The target is the bacterial ATP synthase epsilon chain.

Target sequence: MTDAIELEIITSREVVLRTEIKDLYIPAFLGEAGVLSHHLPYLSLLNAGEISYLKPDGTRLFLFSGEGFLEVRDNRIALIIDTFEHGEDLREEDLQKQMQETEKRIKSSFQGAITPSELQVELLRQRELRLKLAICKKIKGK

Starting binder sequence: MKDYDPETVADAAEALREYAEEEGVDYEDEEGLDLEEALDEAKTDPEKLLKLFKGINALVRSQ

Here is the predicted structure of the unmutated complex.
């Protein structure tokens, strides 16, 4: 049964998901085929963003992944990532509140209230929140 | 649950070694550990493995 793959997601020394899947969609790669030209086992680089997978029962599940990488070996895929949230656990209202707060802090930079490095942190958080909100909308549109 | 497959983490560390060597990065972490020393720590520690990945990738992108 080569079409059933074991997916394992690992963060901070903890397995947060172990499940059987039929396919996996991952965020845009950092580095192309040239990065992977020598790999046995295979390594793929991950941007922060949406991951989805198809369970054997036909259910497609979505999650948010931070930066990391995946390794393919035999009939297993391992994702080693810095953050992980199930799409079903994302709360659109909470994320919208966080987005408003982040936008408020970004706006305050024009008044000199935060440093340039603090502004970069807020801009990265804004991007993360947009990615999570997009996942919420995708799940809701089902 | 902290019951990850140790072979998965070790294999990933070896893949990172190959990536760093192919890209020709001269890796040194904040504590002065070179690539080999950092990999030795990372092969049993997913948190250090992620830190190493991010460090290597930052160097690749700066080239």

All structures and binding outcomes here are computed, not measured.

Step 1. Are the binder mutations Ala15Gly and Arg61Tyr tolerated without loss of predicted affinity?

Prediction: Yes, with affinity about unchanged. In helix 1, Ala15 rests against target Leu43, which glycine only grazes. In helix 3, Arg61 brushes target Asn47, whereas tyrosine packs against target Val35. A small loss and a small gain may cancel. The starting sequence remains the working design.

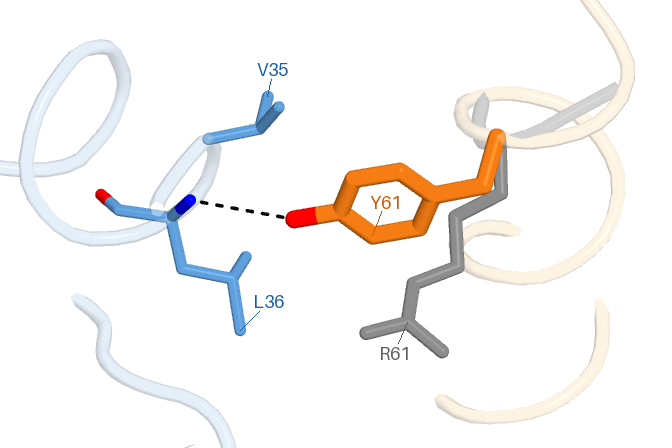
Arg61Tyr near target Val35 and Leu36, with the old binder laid onto the new pose; in close-ups the old side chain is gray, the new one orange and target residues blue. These views use one predicted model apiece and draw its polar contacts as dashes; the text follows the consensus of the predictions, so the two can differ.

Step 2. Does the Thr44Ser variant hold onto the target as well as the working design?

Prediction: Yes, about as well. Neither side chain at this helix 2 position makes steady contact with the target, so the lost methyl group probably matters little. The mutation is not kept.

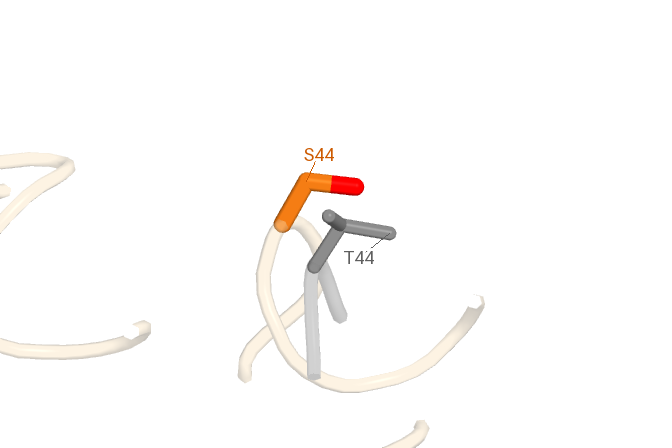
Thr44Ser, with no target residue close enough to be drawn.

Step 3. Should Glu22Gln with Glu23Leu be considered a downgrade?

Prediction: No, essentially a lateral move. Both helix 1 glutamates skim target Val35, and Glu22 also skims His38; their uncharged replacements make no lasting contact. Elsewhere, binder Arg61 gains a salt bridge to target Glu67, while binder Pro46 leaves target Ile10. These two charges seem dispensable, and the working design stands.

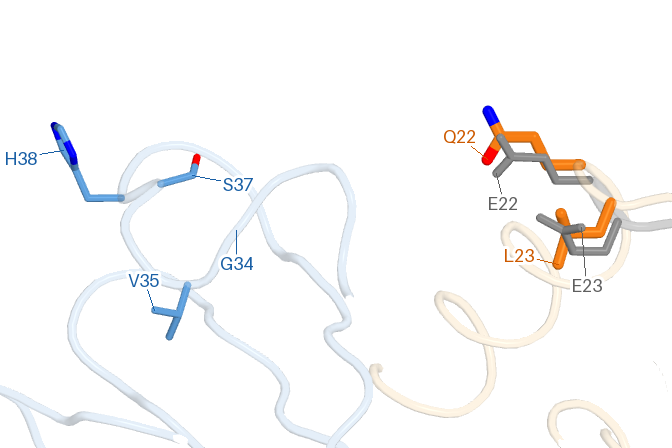
Glu22Gln and Glu23Leu with target Gly34, Val35, Ser37 and His38.

Step 4. Is Asp11Tyr tolerated without loss of predicted affinity?

Prediction: Yes, affinity stays about level. Asp11, in helix 1, forms a salt bridge with target Arg73 but also sits near the like charge of target Glu71. Tyrosine still lies against Arg73 and removes both the attraction and the repulsion, plausibly an even trade. It is not adopted.

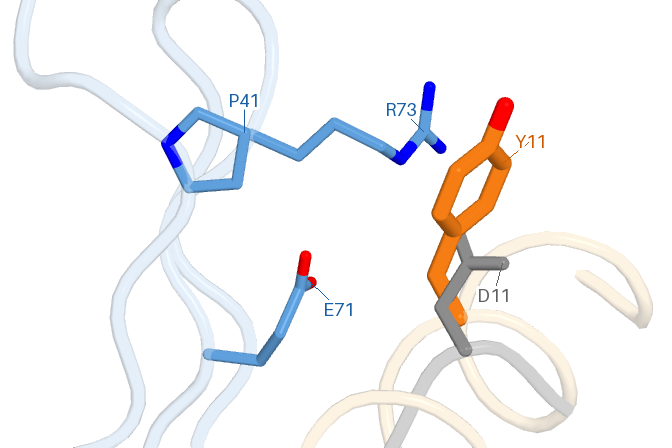
Asp11Tyr with target Pro41, Glu71 and Arg73.

Step 5. Does the Phe53Arg variant grip the target as well as the working design?

Prediction: Yes, and far better. Phe53, in helix 3, lies against target Leu45, Gly68 and Phe69. Arginine preserves that packing, adds a salt bridge to target Glu67, and hydrogen-bonds to the backbone of target Leu46 and Gly68. The site offers polar partners beside its hydrophobic surface, so it may prefer a polar group to a bare phenyl ring.

The gain could also come partly from helix 1 and the loop before it, where binder Thr8 now engages target Glu71 and Ile80, and binder Asp5 pairs with target Arg73. This variant becomes the working design.

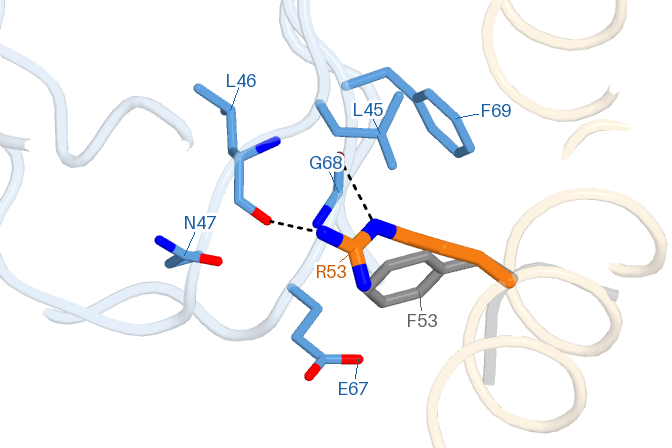
Phe53Arg with target Leu45, Leu46, Asn47, Glu67, Gly68 and Phe69, the old binder laid onto the new pose.

Step 6. Is Met1Ser with Asp11Asn a downgrade from the working design?

Prediction: Yes, a large one. Neither residue at the binder's N-terminus touches the target steadily. Asp11 lies against target Leu43 and Glu71 and pairs with Arg73, whereas asparagine only grazes Glu71. The pose shifts, with binder Asp5 trading target Arg73 for Arg18 and binder Thr8 trading target Glu71 for Glu8. The shift may explain the loss, but neither mutation can be singled out. Both are set aside.

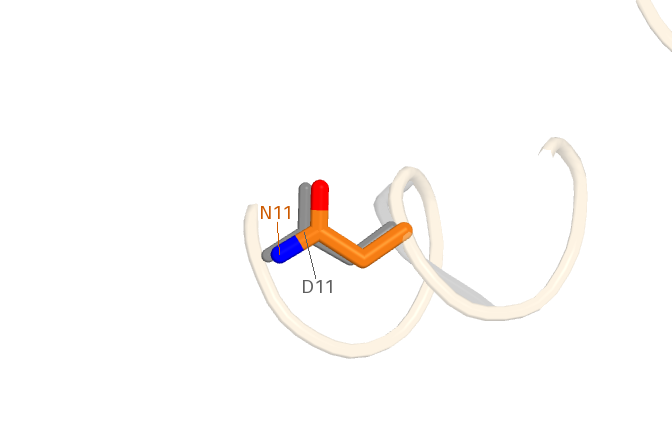
Asp11Asn, the old binder laid onto the new pose, with no target residue close enough to be drawn.

Step 7. Are Met1Ser and Glu23Asn tolerated without loss of predicted affinity?

Prediction: No, affinity falls sharply, and the variant cannot be placed reliably on the target. Neither Met1 nor Glu23 in helix 1 has a steady target partner beforehand, so the contacts do not explain this result. The working design is unchanged.

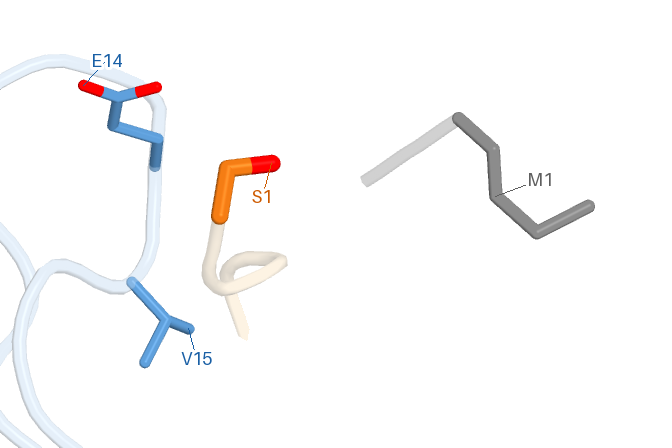
Met1Ser near target Glu14 and Val15, the variant laid onto the earlier design's pose.

Step 8. With Asp11Asn and Ala15Leu, does the binder hold on as well as before?

Prediction: Yes, and better. Asn11 gives up the salt bridge to target Arg73 but replaces the repulsion from Glu71 with a hydrogen bond. One helical turn along, Ala15 reaches only target Leu43, while leucine spans Leu43, Ser44 and Leu45. Binder Thr8 also gains a hydrogen bond to target Arg73.

Fuller cover of this hydrophobic strand and a better charge match may both help, though their shares are unknown. Asn11 behaves differently than in step 6, so its effect appears to depend on context. Both mutations enter the working design.

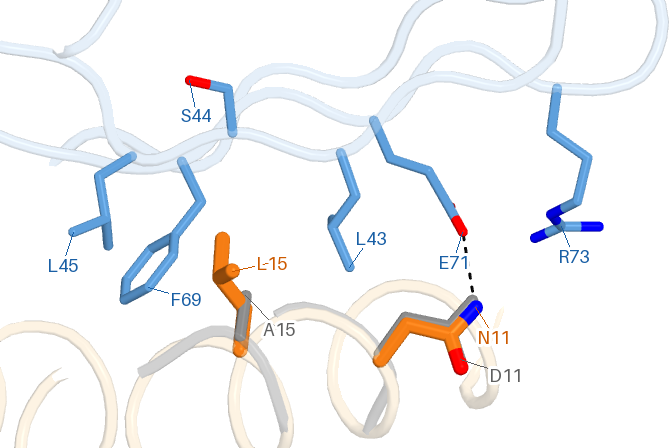
Asp11Asn and Ala15Leu with target Leu43, Ser44, Leu45, Phe69, Glu71 and Arg73.

Step 9. Should Glu47Ile with Lys54Pro count as a downgrade?

Prediction: Yes, a downgrade. Both positions lie in helix 3. Isoleucine still touches target Ser12 but lacks the backbone-to-backbone hydrogen bond that Glu47 makes there. Proline loses the Lys54 salt bridge to target Asp82, and binder Arg53 stops packing against target Gly68. Proline has no backbone NH to donate and may distort the helix, although the pair leaves the cause open. Neither is kept.

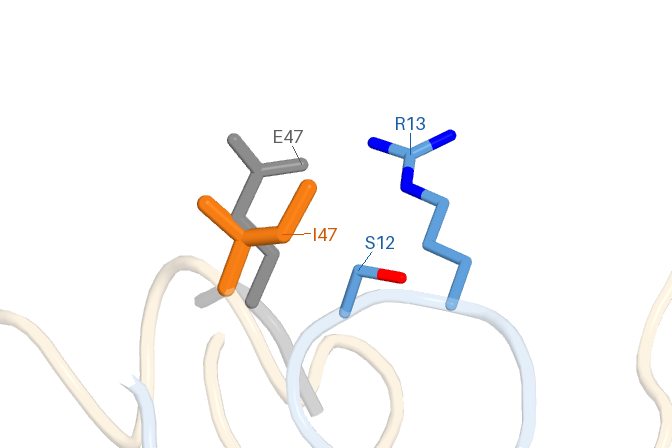
Glu47Ile with target Ser12 and Arg13.

Step 10. Is Lys2Ser tolerated without loss of predicted affinity?

Prediction: Yes, with little change. In the N-terminal loop, lysine brushes target Arg13, and serine brushes Arg13 and Glu14. Such glancing contacts probably contribute little. The working design retains Lys2.

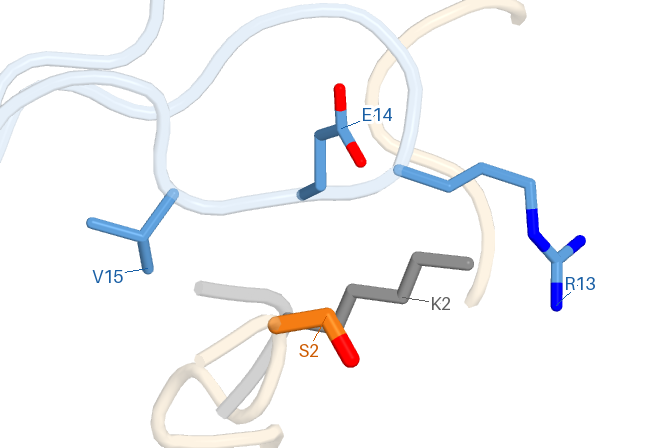
Lys2Ser with target Arg13, Glu14 and Val15.

Step 11. Does the Ala12Tyr variant hold the target as well as the working design?

Prediction: No, far less well, and no dependable binding pose emerges. Ala12, in helix 1, sits directly against target Phe69. The likely reason is space: a gap that suits a methyl group may have no room for a phenol ring. Alanine stays.

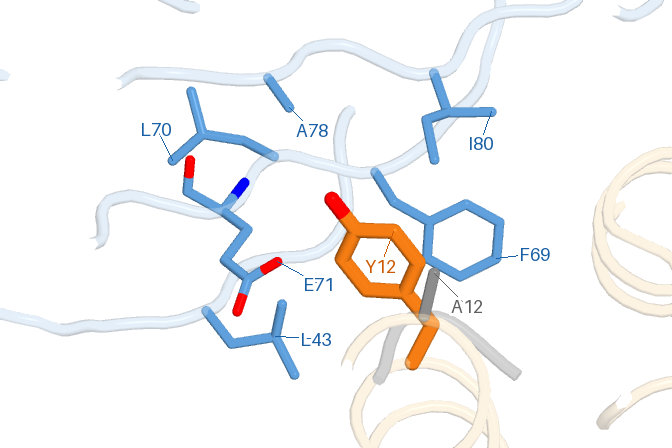
Ala12Tyr with target Leu43, Phe69, Leu70, Glu71, Ala78 and Ile80.

Step 12. Would Lys54Ser be a downgrade from the working design?

Prediction: No, roughly a sideways move. The helix 3 lysine forms a salt bridge with target Asp82, whereas serine merely grazes target Glu67. That bridge appears expendable, so its loss alone is unlikely to explain step 9. The mutation is not carried forward.

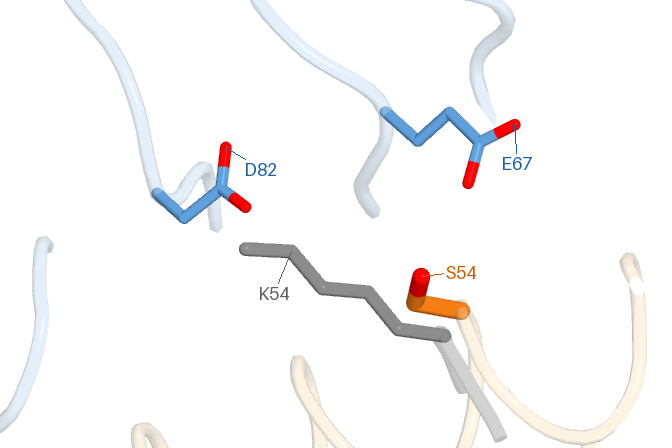
Lys54Ser with target Glu67 and Asp82.

Step 13. Are Leu49Phe and Arg53Tyr tolerated without loss of predicted affinity?

Prediction: Yes, affinity is about the same. In helix 3, Leu49 touches target Phe69, and phenylalanine extends that contact to Leu45 and Ile80. Tyr53 loses the salt bridge to target Glu67 and the hydrogen bond to Gly68, but retains most of the packing and a hydrogen bond to the Leu46 backbone. Binder Leu16 and Leu50 lose touch with target Phe69, while binder Leu15 reaches it. Added packing may offset the losses. The working design stands.

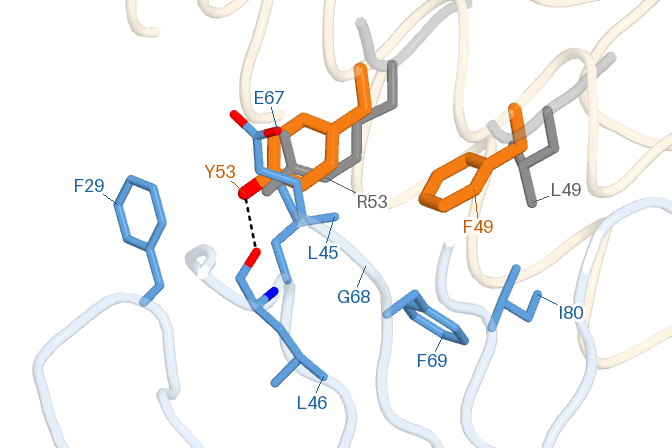
Arg53Tyr and Leu49Phe with target Phe29, Leu45, Leu46, Glu67, Gly68, Phe69 and Ile80.

Step 14. With Lys2Leu and Asp45Gly, does the binder hold on as well as before?

Prediction: No, less well. Leucine packs against target Arg13 and Glu14, where lysine only brushes Arg13. In the loop before helix 3, glycine loses the Asp45 salt bridge to target Arg13. Binder Tyr4 and Pro46 also lose Arg13, and binder Tyr19 loses target Phe29. A more flexible loop or the bulky hydrophobic residue at position 2 might unsettle this edge. Both mutations are dropped.

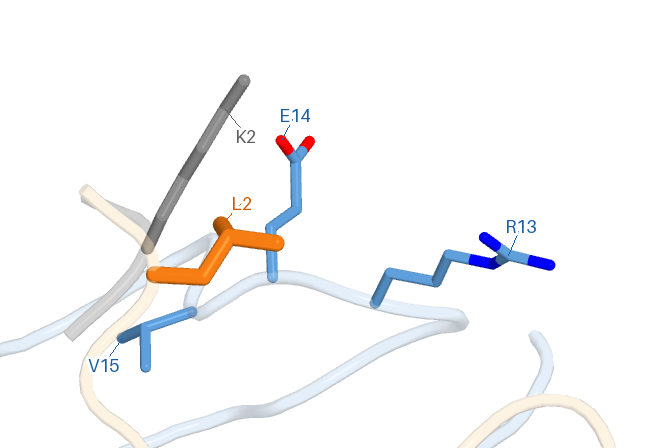
Lys2Leu with target Arg13, Glu14 and Val15.

Step 15. Should Lys2Asn with Asp45Ser be considered a downgrade?

Prediction: No, the two designs are about level. Asn2, much like lysine, only skims target Arg13 and Glu14. Ser45 loses the salt bridge to Arg13, while binder Asn57 and Arg61 pick up target Glu67 and Leu124, respectively. The Asp45 bridge thus seems inessential, suggesting that step 14 involves more than a missing charge. The working design is unchanged.

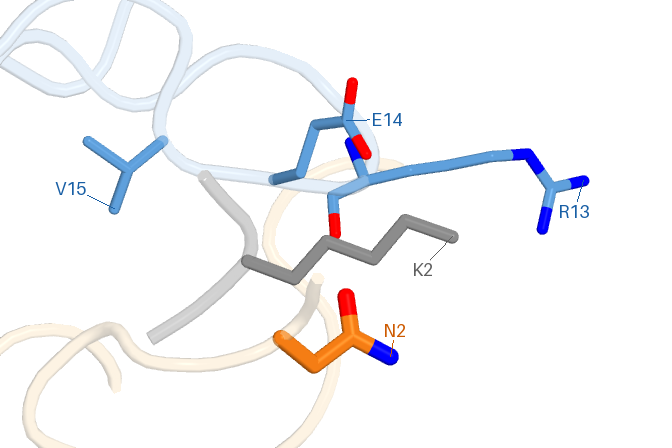
Lys2Asn with target Arg13, Glu14 and Val15.

Step 16. Are Arg53Asn and Lys54Met tolerated without loss of predicted affinity?

Prediction: Yes, affinity is roughly unchanged. Of the arginine's contacts, the shorter asparagine retains only packing against target Phe69. Methionine loses the salt bridge to target Asp82. Binder Asn57 gains contact with target Glu67, but several contacts with target Arg13 disappear. The contacts do not explain why so much loss costs so little, and they caution against crediting step 5 to arginine's own bonds alone. Neither mutation is adopted.

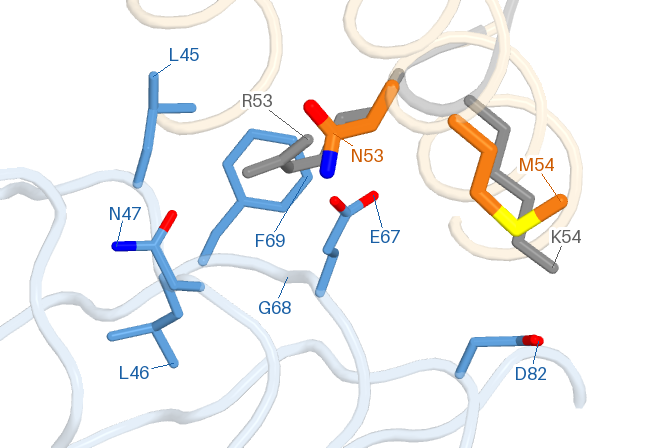
Arg53Asn and Lys54Met with target Leu45, Leu46, Asn47, Glu67, Gly68, Phe69 and Asp82.

Step 17. With Met1Ser and Val9Ile, does the binder hold the target as well as before?

Prediction: Yes, and better. Position 1 stays peripheral, grazing target Arg13 instead of Glu14. In helix 1, Val9 scarcely reaches target Ile80, while isoleucine, one carbon larger, packs against it. That closer hydrophobic fit is a plausible cause, though Val9Ile is not tested alone. Met1Ser, also present in steps 6 and 7, is evidently not harmful in every setting. Both mutations are carried forward.

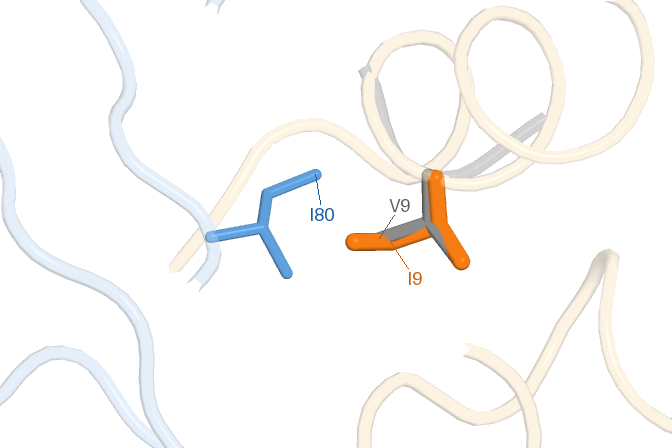
Val9Ile with target Ile80.

This last working design is the best overall. It carries Met1Ser, Val9Ile, Asp11Asn, Ala15Leu and Phe53Arg, and is predicted to bind far better than the start, with a confidently modelled interface.

Final binder sequence: SKDYDPETIANAAELLREYAEEEGVDYEDEEGLDLEEALDEAKTDPEKLLKLRKGINALVRSQ

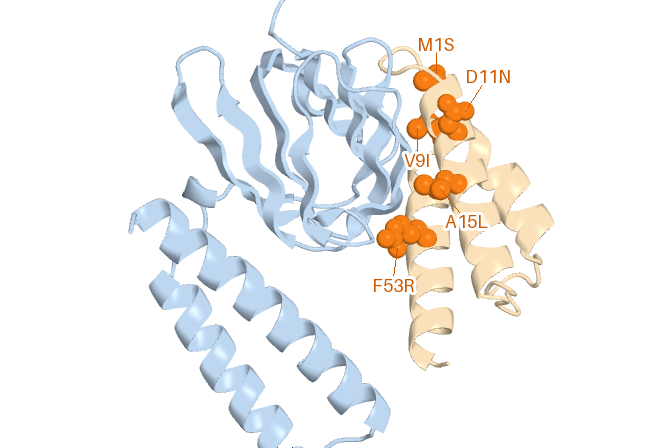
The whole final complex, with the target pale blue, the binder pale orange and side chains that differ from the start as orange spheres.

The predictions favor a binder that covers the target's hydrophobic strand surface at Leu43, Leu45, Phe69 and Ile80. Binder Ile9, Leu15, Leu16, Tyr19, Leu49 and Leu50 supply this cover, with a small alanine at position 12 against target Phe69.

Around that core, they favor polar partners: binder Thr8 and a neutral Asn11 facing target Glu71, and binder Asp5 and Thr8 facing target Arg73. Arginine at binder position 53 brings the largest predicted gain, reaching target Glu67 and the nearby backbone, although tyrosine and asparagine hold level when paired with other mutations. Binder Tyr4, Pro46 and Glu47 cover the edge around target Ile10, Ser12 and Arg13, while the salt bridges from binder Asp45 and Lys54 look optional.

The predictions argue against a bulky ring at binder position 12. They also disfavor Glu47Ile with Lys54Pro, Lys2Leu with Asp45Gly, and Met1Ser with either Glu23Asn or Asp11Asn in the Ala15 background, though these warnings apply to the pairs as tested.